Interviewer: The target is a carrier domain-containing protein from the FCB group, possibly just one domain of it: MATGTWEKLRMLVSKQFSIHQRHIKPDTNIYADLGADELDILNLSIRVEETFNIHIPNEKLATLRGRAEGIVALIATLSCEQRPARTLGTLNSQGK

The starting binder is a nanobody: DVQLVESGGGSVQAGGSLRLSCAASGRISSFSVMAWFRQAPGKEREFVVAIYLSRGKTSYADSVKGRFTISVDNAKDTVYLQMNSLKPEDTAVYYCAAARSRVVSRSAFRYWGLGTQVTVSS

This is the structural model for those sequences.
Amino acid sequence: MATGTWEKLRMLVSKQFSIHQRHIKPDTNIYADLGADELDILNLSIRVEETFNIHIPNEKLATLRGRAEGIVALIATLSCEQRPARTLGTLNSQGK
Amino acid sequence: DVQLVESGGGSVQAGGSLRLSCAASGRISSFSVMAWFRQAPGKEREFVVAIYLSRGKTSYADSVKGRFTISVDNAKDTVYLQMNSLKPEDTAVYYCAAARSRVVSRSAFRYWGLGTQVTVSS
């Protein structure tokens, strides 16, 4: 689990639900344990997209209803898949 | 002062379809979120679907997921709700709502239409 991603997610959840970060664990379920409704999930998805500079497809939003560690995994996957090419001005030339 | 006007309600047999429209009297781009809510007689108003307008991100109530689709026509400042595979329990007054706040709770919806009746008979 990426440590920087986890700490940022925990901060976002802490701010949105007004709880201390220490009470947010990898197995915390945003929906069941924090009482999130459908609008909370929408809000969290927007905050996550802004913070991590990613796009969460609508079909992946159900992941935000699950355990925090699953959300971290989603963020890590999307961040890797969606890395902007323009931020990699040091790319080595490949054959051709 | 933006007003929201719903239309497209009516009566339909179970399994049928309806398309609701919510026309805004001003630019919907001034809102962060638009949503549909519904209220059956004697019940609390319940969330149906919301869309975050700048990114097209949607959140559906579980009871309508896969059957209802929200869409937006920015040129017409209109939001639609396509309702397929209708069931008697979908019978309600449907309200269009909008919020300007980027952080959206039920209380953040300060713009409401007067509603349109949907009746689904078995």

Numbering each chain sequentially, where do they meet?

Designer: Mostly along the target's helical stretch from Glu38 to Glu50, plus its Ile56, Asn58, Leu61 and Arg65. The binder contributes CDR2, CDR3 and some framework residues. Every structure and effect described here comes from computation, with nothing measured.

Interviewer: The first step is p.Val103Pro, in CDR3, where the valine grazes target Asn43. What happens?

Designer: The modelled interaction gets stronger, so proline stays. It only brushes target Asn43 and Arg47, while binder Arg55 now rests against target Ile46. Proline may help by stiffening the loop.

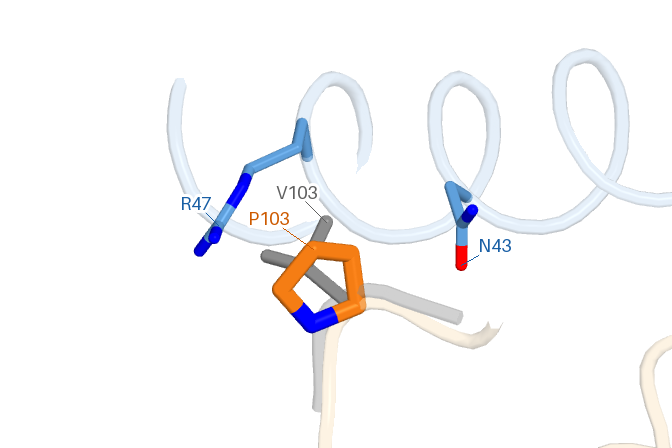
The p.Val103Pro mutation near target Asn43 and Arg47, with the old side chain gray, the new one orange and target residues blue. Throughout, dashed lines are the polar contacts of just the one model drawn; some don't hold up in repeat predictions, and the text doesn't count them.

Interviewer: Next is p.Lys57Arg + p.Pro103Glu. Besides the proline's light contacts, what is involved?

Designer: CDR2's Lys57 lies against target Leu42, Ile46 and Leu61, forms a salt bridge with Glu49 and hydrogen-bonds to the Ile56 backbone. The pair brings a large predicted loss, with no reliable binding arrangement. Arginine may fit poorly, or glutamate may be unwelcome on this largely acidic surface.

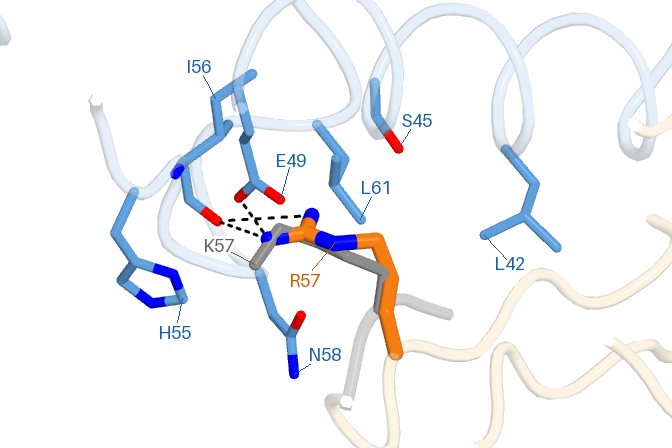
The p.Lys57Arg mutation among target Leu42, Glu49, Ile56 and Leu61.

Interviewer: What about p.Tyr52Thr + p.Ser59Asp + p.Arg102Lys?

Designer: In CDR2, Tyr52 covers target Leu42 and Ile46, and Ser59 touches target Glu38 and hydrogen-bonds to its backbone. CDR3's Arg102 pairs with target Glu50, near the like-charged Arg47. This variant comes out far behind in the prediction. Its placement is uncertain, and no single mutation can be blamed.

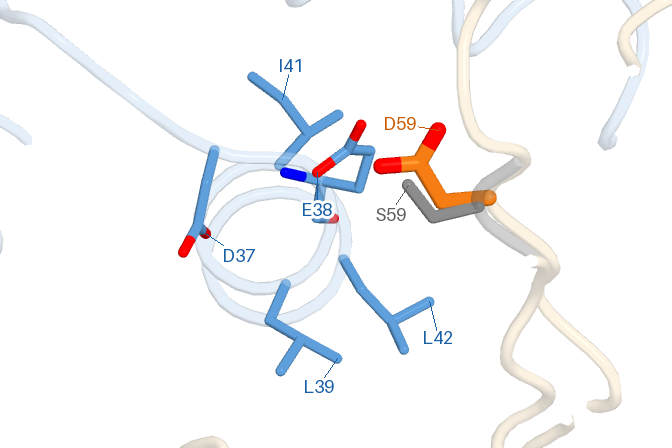
The p.Ser59Asp mutation near target Asp37, Glu38 and Leu42, with the variant laid onto the earlier design's pose.

Interviewer: And p.Arg102Pro alone, at the residue bridging to target Glu50?

Designer: It is predicted to impair binding. Proline merely skims target Asn43 and Arg47, and both this position and binder Arg55 lose salt bridges to Glu50. Charge need not be the explanation, since proline's ring could also distort the loop.

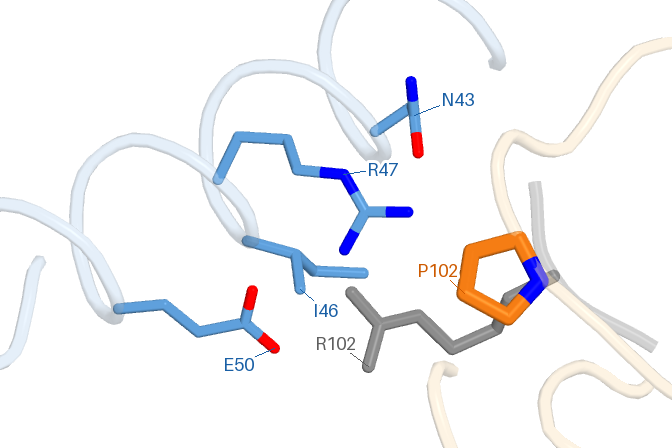
The p.Arg102Pro mutation near target Asn43, Arg47 and Glu50.

Interviewer: How does p.Ser59Trp fare, replacing the serine bonded to target Glu38?

Designer: The modelled interaction gets weaker. Tryptophan keeps that bond and reaches target Ile41, Leu61, Ala62 and Arg65. Meanwhile, binder Gly56 loses its backbone hydrogen bond to target Asn58, and binder Thr58 gains a bond there. The bulky ring may displace CDR2 despite touching more.

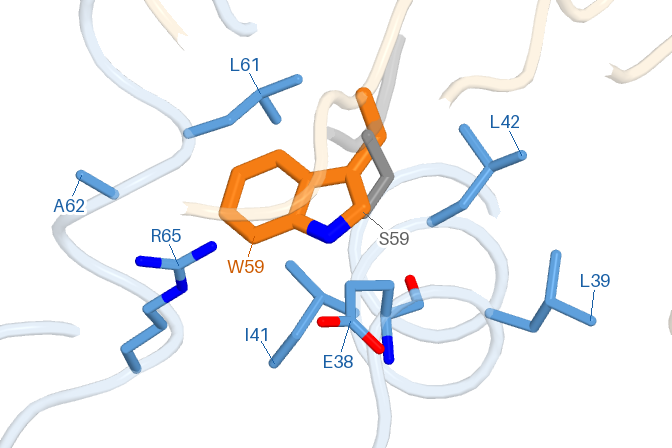
The p.Ser59Trp mutation among target Glu38, Ile41, Leu61 and Arg65.

Interviewer: Then p.Ala50Val + p.Arg106Gly?

Designer: CDR2's Ala50 lightly touches target Leu39 and Leu42, while CDR3's Arg106 forms salt bridges with target Asp37 and Glu38. The combination is predicted to be strongly deleterious, and no dependable complex emerges. Crowding by valine, lost charge pairing or a floppier loop could each contribute.

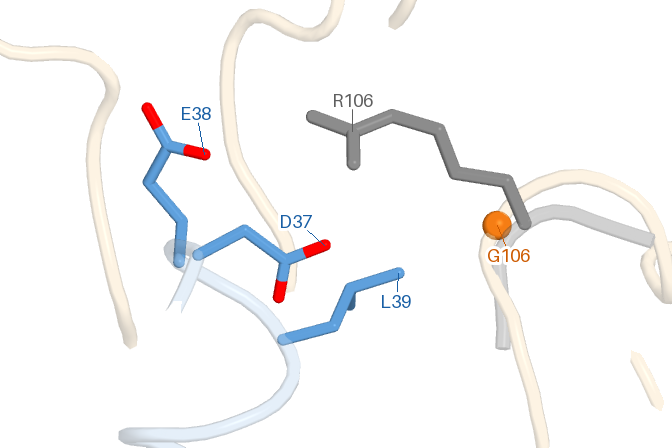
The p.Arg106Gly mutation near target Asp37 and Glu38, with the variant superposed on the earlier design's pose.

Interviewer: What does p.Ser59Met do at the serine next to target Glu38?

Designer: It is predicted to be neutral, so serine remains. Methionine gives up the hydrogen bond but lies against target Glu38, Ile41 and Leu61, perhaps an even trade.

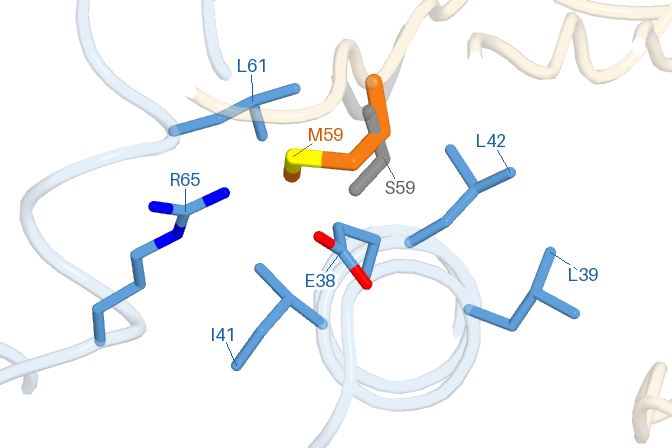
The p.Ser59Met mutation beside target Glu38, Ile41 and Leu61.

Interviewer: And p.Ser59Asp by itself, at that same contact?

Designer: That is a large predicted loss, with no trustworthy placement. A negative charge probably suits neither target Glu38 nor the hydrophobic residues beside it. This mutation could alone account for the earlier triple's result.

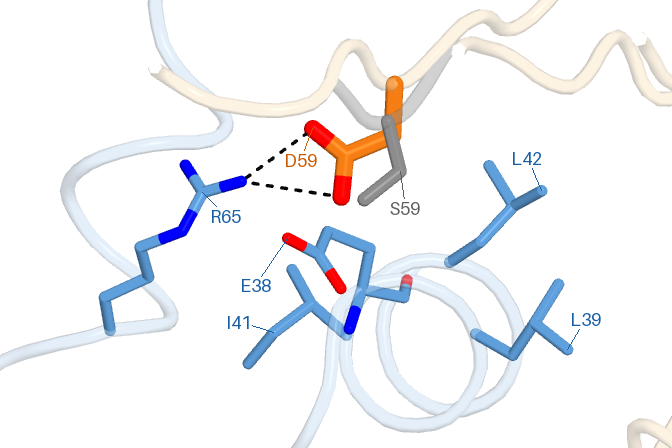
The p.Ser59Asp mutation near target Glu38, Ile41 and Leu42.

Interviewer: Suppose it is p.Ser59Asp + p.Arg102Glu, altering the contacts with target Glu38 and Glu50 together?

Designer: The variant falls far behind in the prediction, again without a settled arrangement. Glutamate offers no rescue, but since aspartate alone is so damaging, we learn little about position 102.

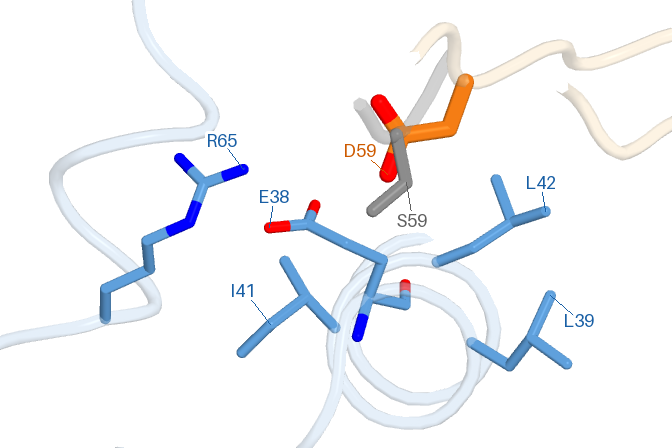
The p.Ser59Asp mutation beside target Glu38, Leu39 and Leu42.

Interviewer: How about p.Ser59Ile, again replacing the hydrogen bond donor to target Glu38?

Designer: This brings a predicted gain and joins the best design so far. Isoleucine nestles against target Glu38, Ile41 and Leu42, and binder Thr58 adds a hydrogen bond to target Asn58. Binder Arg55 leaves target Ile46, and binder Arg106 loses target Asp37. A compact, branched hydrophobe seems to fit this patch better than methionine or tryptophan.

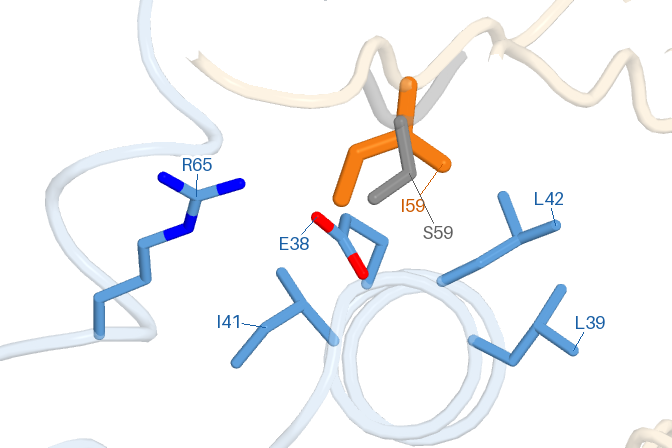
The p.Ser59Ile mutation against target Glu38, Ile41 and Leu42.

Interviewer: On that background, what of p.Thr58Phe + p.Pro103Arg?

Designer: CDR2's Thr58 hydrogen-bonds to target Asn58 through backbone and side chain, and Pro103 still skims target Asn43 and Arg47. The pair is predicted to improve binding, and both are kept. Phenylalanine retains the backbone bond and leans on Asn58, while arginine bonds to the backbone of target Gln16. Binder Arg55 regains target Ile46, binder Val104 meets target Leu39, and binder Arg102's backbone bonds to target Arg47. Either mutation could be responsible.

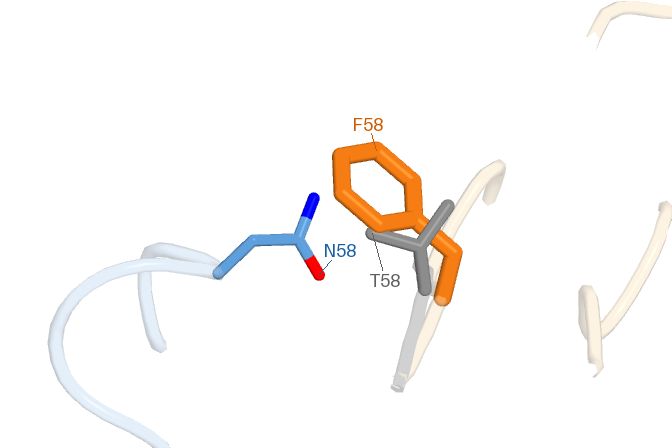
The p.Thr58Phe mutation beside target Asn58.

Interviewer: Next comes p.Tyr52Phe + p.Arg102Asn. The tyrosine sits on target Ile46, and the arginine engages target Arg47 and Glu50.

Designer: The prediction hardly moves, and neither is adopted. Phenylalanine keeps the Ile46 contact, and asparagine keeps the backbone bond to Arg47. Losing attraction to Glu50 may be offset by losing repulsion from Arg47.

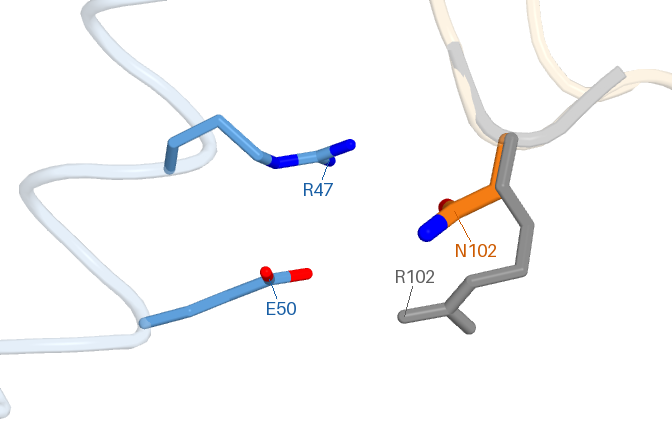
The p.Arg102Asn mutation near target Arg47 and Glu50.

Interviewer: And p.Tyr52Phe + p.Gly56Asn + p.Ala99Met?

Designer: Tyr52 rests on target Ile46, CDR2's Gly56 just reaches target Asn58, and CDR3's Ala99 has no consistent target contact. This set comes out ahead in the prediction, and all three carry forward. Phenylalanine stays on Ile46, asparagine makes a backbone hydrogen bond to Asn58, and methionine has no lasting contact either. Binder Lys57 loses some packing with target Glu49 but keeps the salt bridge. The backbone bond may help, though no mutation is isolated.

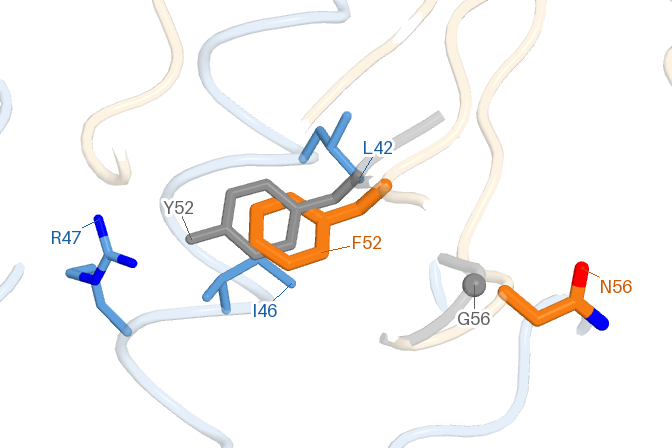
The p.Tyr52Phe and p.Gly56Asn mutations, with target Leu42, Ile46 and Arg47.

Interviewer: What about p.Val104Ile? This CDR3 valine touches target Leu39 and Asn43, with a backbone hydrogen bond to the latter.

Designer: The modelled interaction is essentially unchanged, so valine stays. Isoleucine preserves those contacts and adds target Leu42. There appears to be room for the extra carbon, but little reward.

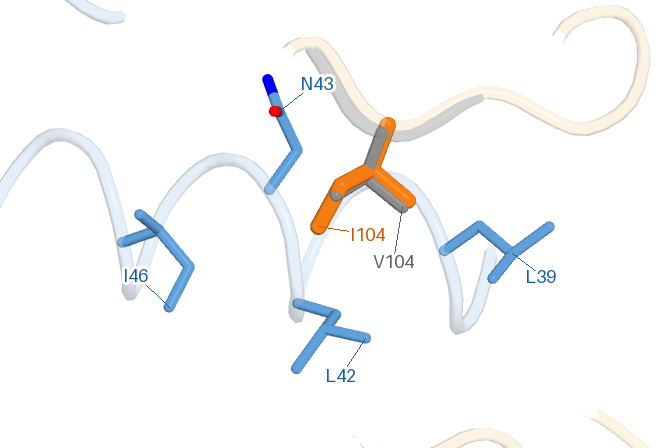
The p.Val104Ile mutation among target Leu39, Leu42 and Asn43.

Interviewer: Then p.Phe58Thr + p.Val104Arg, changing the ring on target Asn58 and the valine on target Leu39 and Asn43?

Designer: Together they are predicted to impair binding severely. Threonine bonds to Asn58 as it did before. Arginine bonds to Asn43 but abandons Leu39, as does the binder's framework Phe47, and binder Arg102 loses its backbone bond to target Arg47. New contacts from binder Phe52 and Tyr60 do not compensate. Uncovering Leu39 is a plausible cost, though the reversion may matter too.

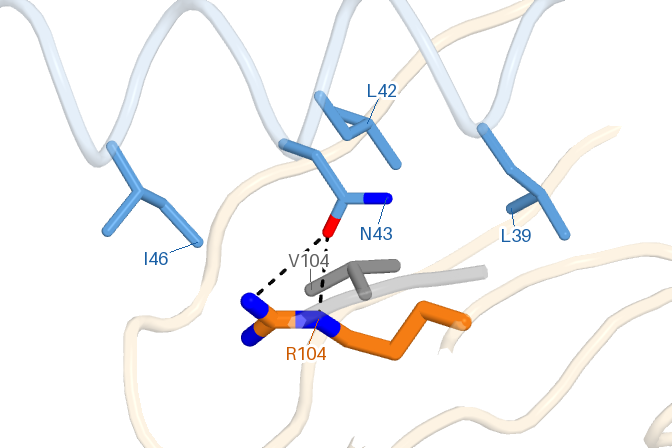
The p.Val104Arg mutation near target Leu39, Leu42 and Asn43.

Interviewer: How does p.Arg102Gly + p.Ser105Gln turn out?

Designer: Arg102 contacts target Arg47 and Glu50, and CDR3's Ser105 grazes target Leu39. The pair is predicted to be neutral and is not retained. Glycine holds no steady contact, and glutamine only brushes Leu39. Arginine thus looks dispensable here, hinting that proline's earlier cost came from its backbone constraint.

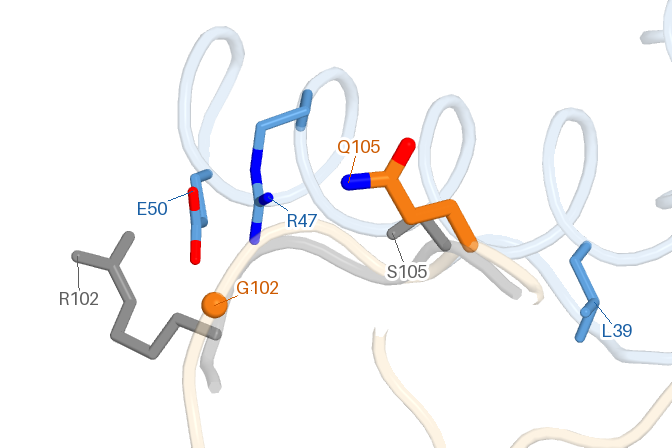
The p.Arg102Gly and p.Ser105Gln mutations, with target Leu39, Arg47 and Glu50.

Interviewer: What happens with p.Asn56Gln + p.Lys57Phe + p.Arg103Tyr?

Designer: Asn56 makes its backbone bond to target Asn58. Lys57 crosses target Leu42, Ile46 and Leu61, bonding to Glu49 and the Ile56 backbone. Arg103 now only skims target Lys15, Gln16, Asn43 and Arg47. The modelled interaction gets much weaker. Glutamine keeps the backbone bond, tyrosine rests on Asn43, and binder Arg55 slips off Ile46. Phenylalanine packs broadly but makes neither of lysine's polar bonds, a likely cause that these combined mutations cannot establish.

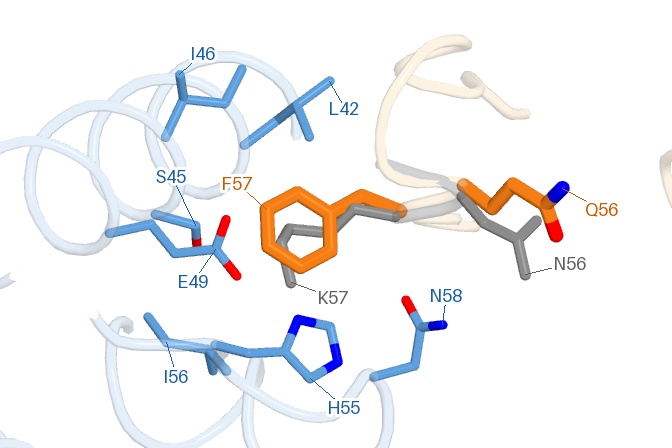
The p.Lys57Phe and p.Asn56Gln mutations near target Leu42, Glu49, Ile56 and Asn58.

Interviewer: And p.Ala50Pro + p.Arg55Lys + p.Lys57Val?

Designer: Ala50 lightly touches target Leu39 and Leu42, CDR2's Arg55 lies on target Ile46 and pairs with Glu49, and Lys57 holds the contacts just described. The result is a large predicted loss. Proline presses on target Glu38 and Leu39, but the new lysine scarcely reaches Glu49, and valine makes only glancing contacts. Despite added packing elsewhere, binder Arg102 loses target Glu50, and binder Val104 loses its bond to target Asn43. Removing both salt bridges to Glu49 probably contributes.

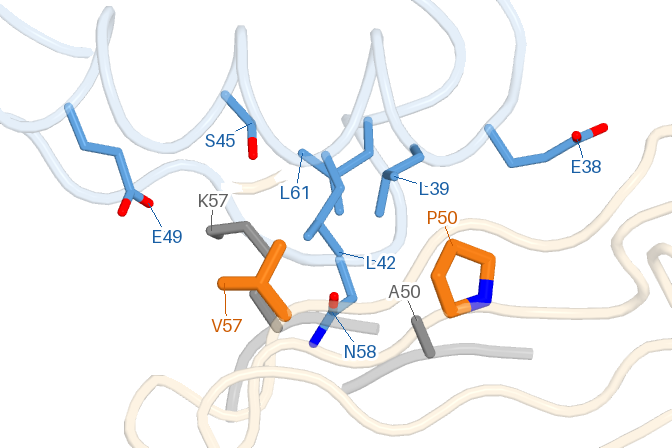
The p.Lys57Val and p.Ala50Pro mutations near target Glu38, Leu39, Leu42 and Glu49.

Interviewer: Which design is best overall?

Designer: The one carrying p.Tyr52Phe + p.Gly56Asn + p.Thr58Phe + p.Ser59Ile + p.Ala99Met + p.Val103Arg. It comes out far ahead of the start in the prediction, with a confidently modelled interface.

Its sequence is: DVQLVESGGGSVQAGGSLRLSCAASGRISSFSVMAWFRQAPGKEREFVVAIFLSRNKFIYADSVKGRFTISVDNAKDTVYLQMNSLKPEDTAVYYCAAMRSRRVSRSAFRYWGLGTQVTVSS

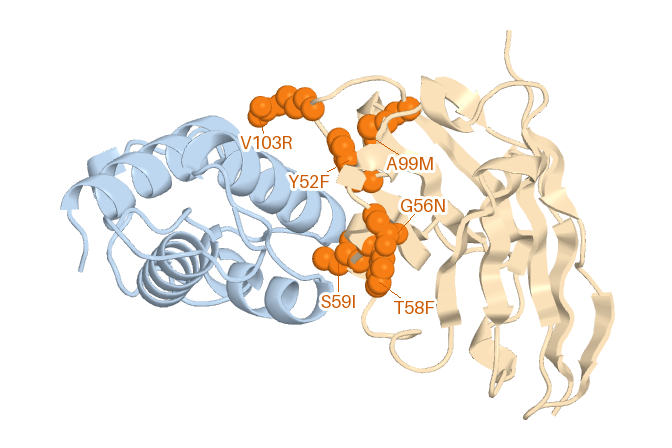
The final complex, with the target pale blue, the binder pale orange and side chains that differ from the start as orange spheres.

Interviewer: So what does this target want from a binder?

Designer: The predictions favor hydrophobic cover for its helix, bordered by polar bonds. That means binder Ile59 against target Ile41 and Leu42, an aromatic at binder 52 on target Ile46, and binder Phe47, Phe109 and valine or isoleucine at 104 around target Leu39.

They also favor binder Arg55 and Lys57 paired with target Glu49. Every variant replacing Lys57 does much worse, though always alongside other mutations. Backbone bonds from binder 56 and 58 hold target Asn58, with phenylalanine at 58 in the best design, and framework Asp62 pairs with target Arg65.

Binder position 102 appears fairly tolerant, although proline is disfavored. The clearest things to avoid are aspartate or tryptophan at binder 59 and, less certainly, arginine at 104 or mutations that strip away the positive charges facing target Glu49.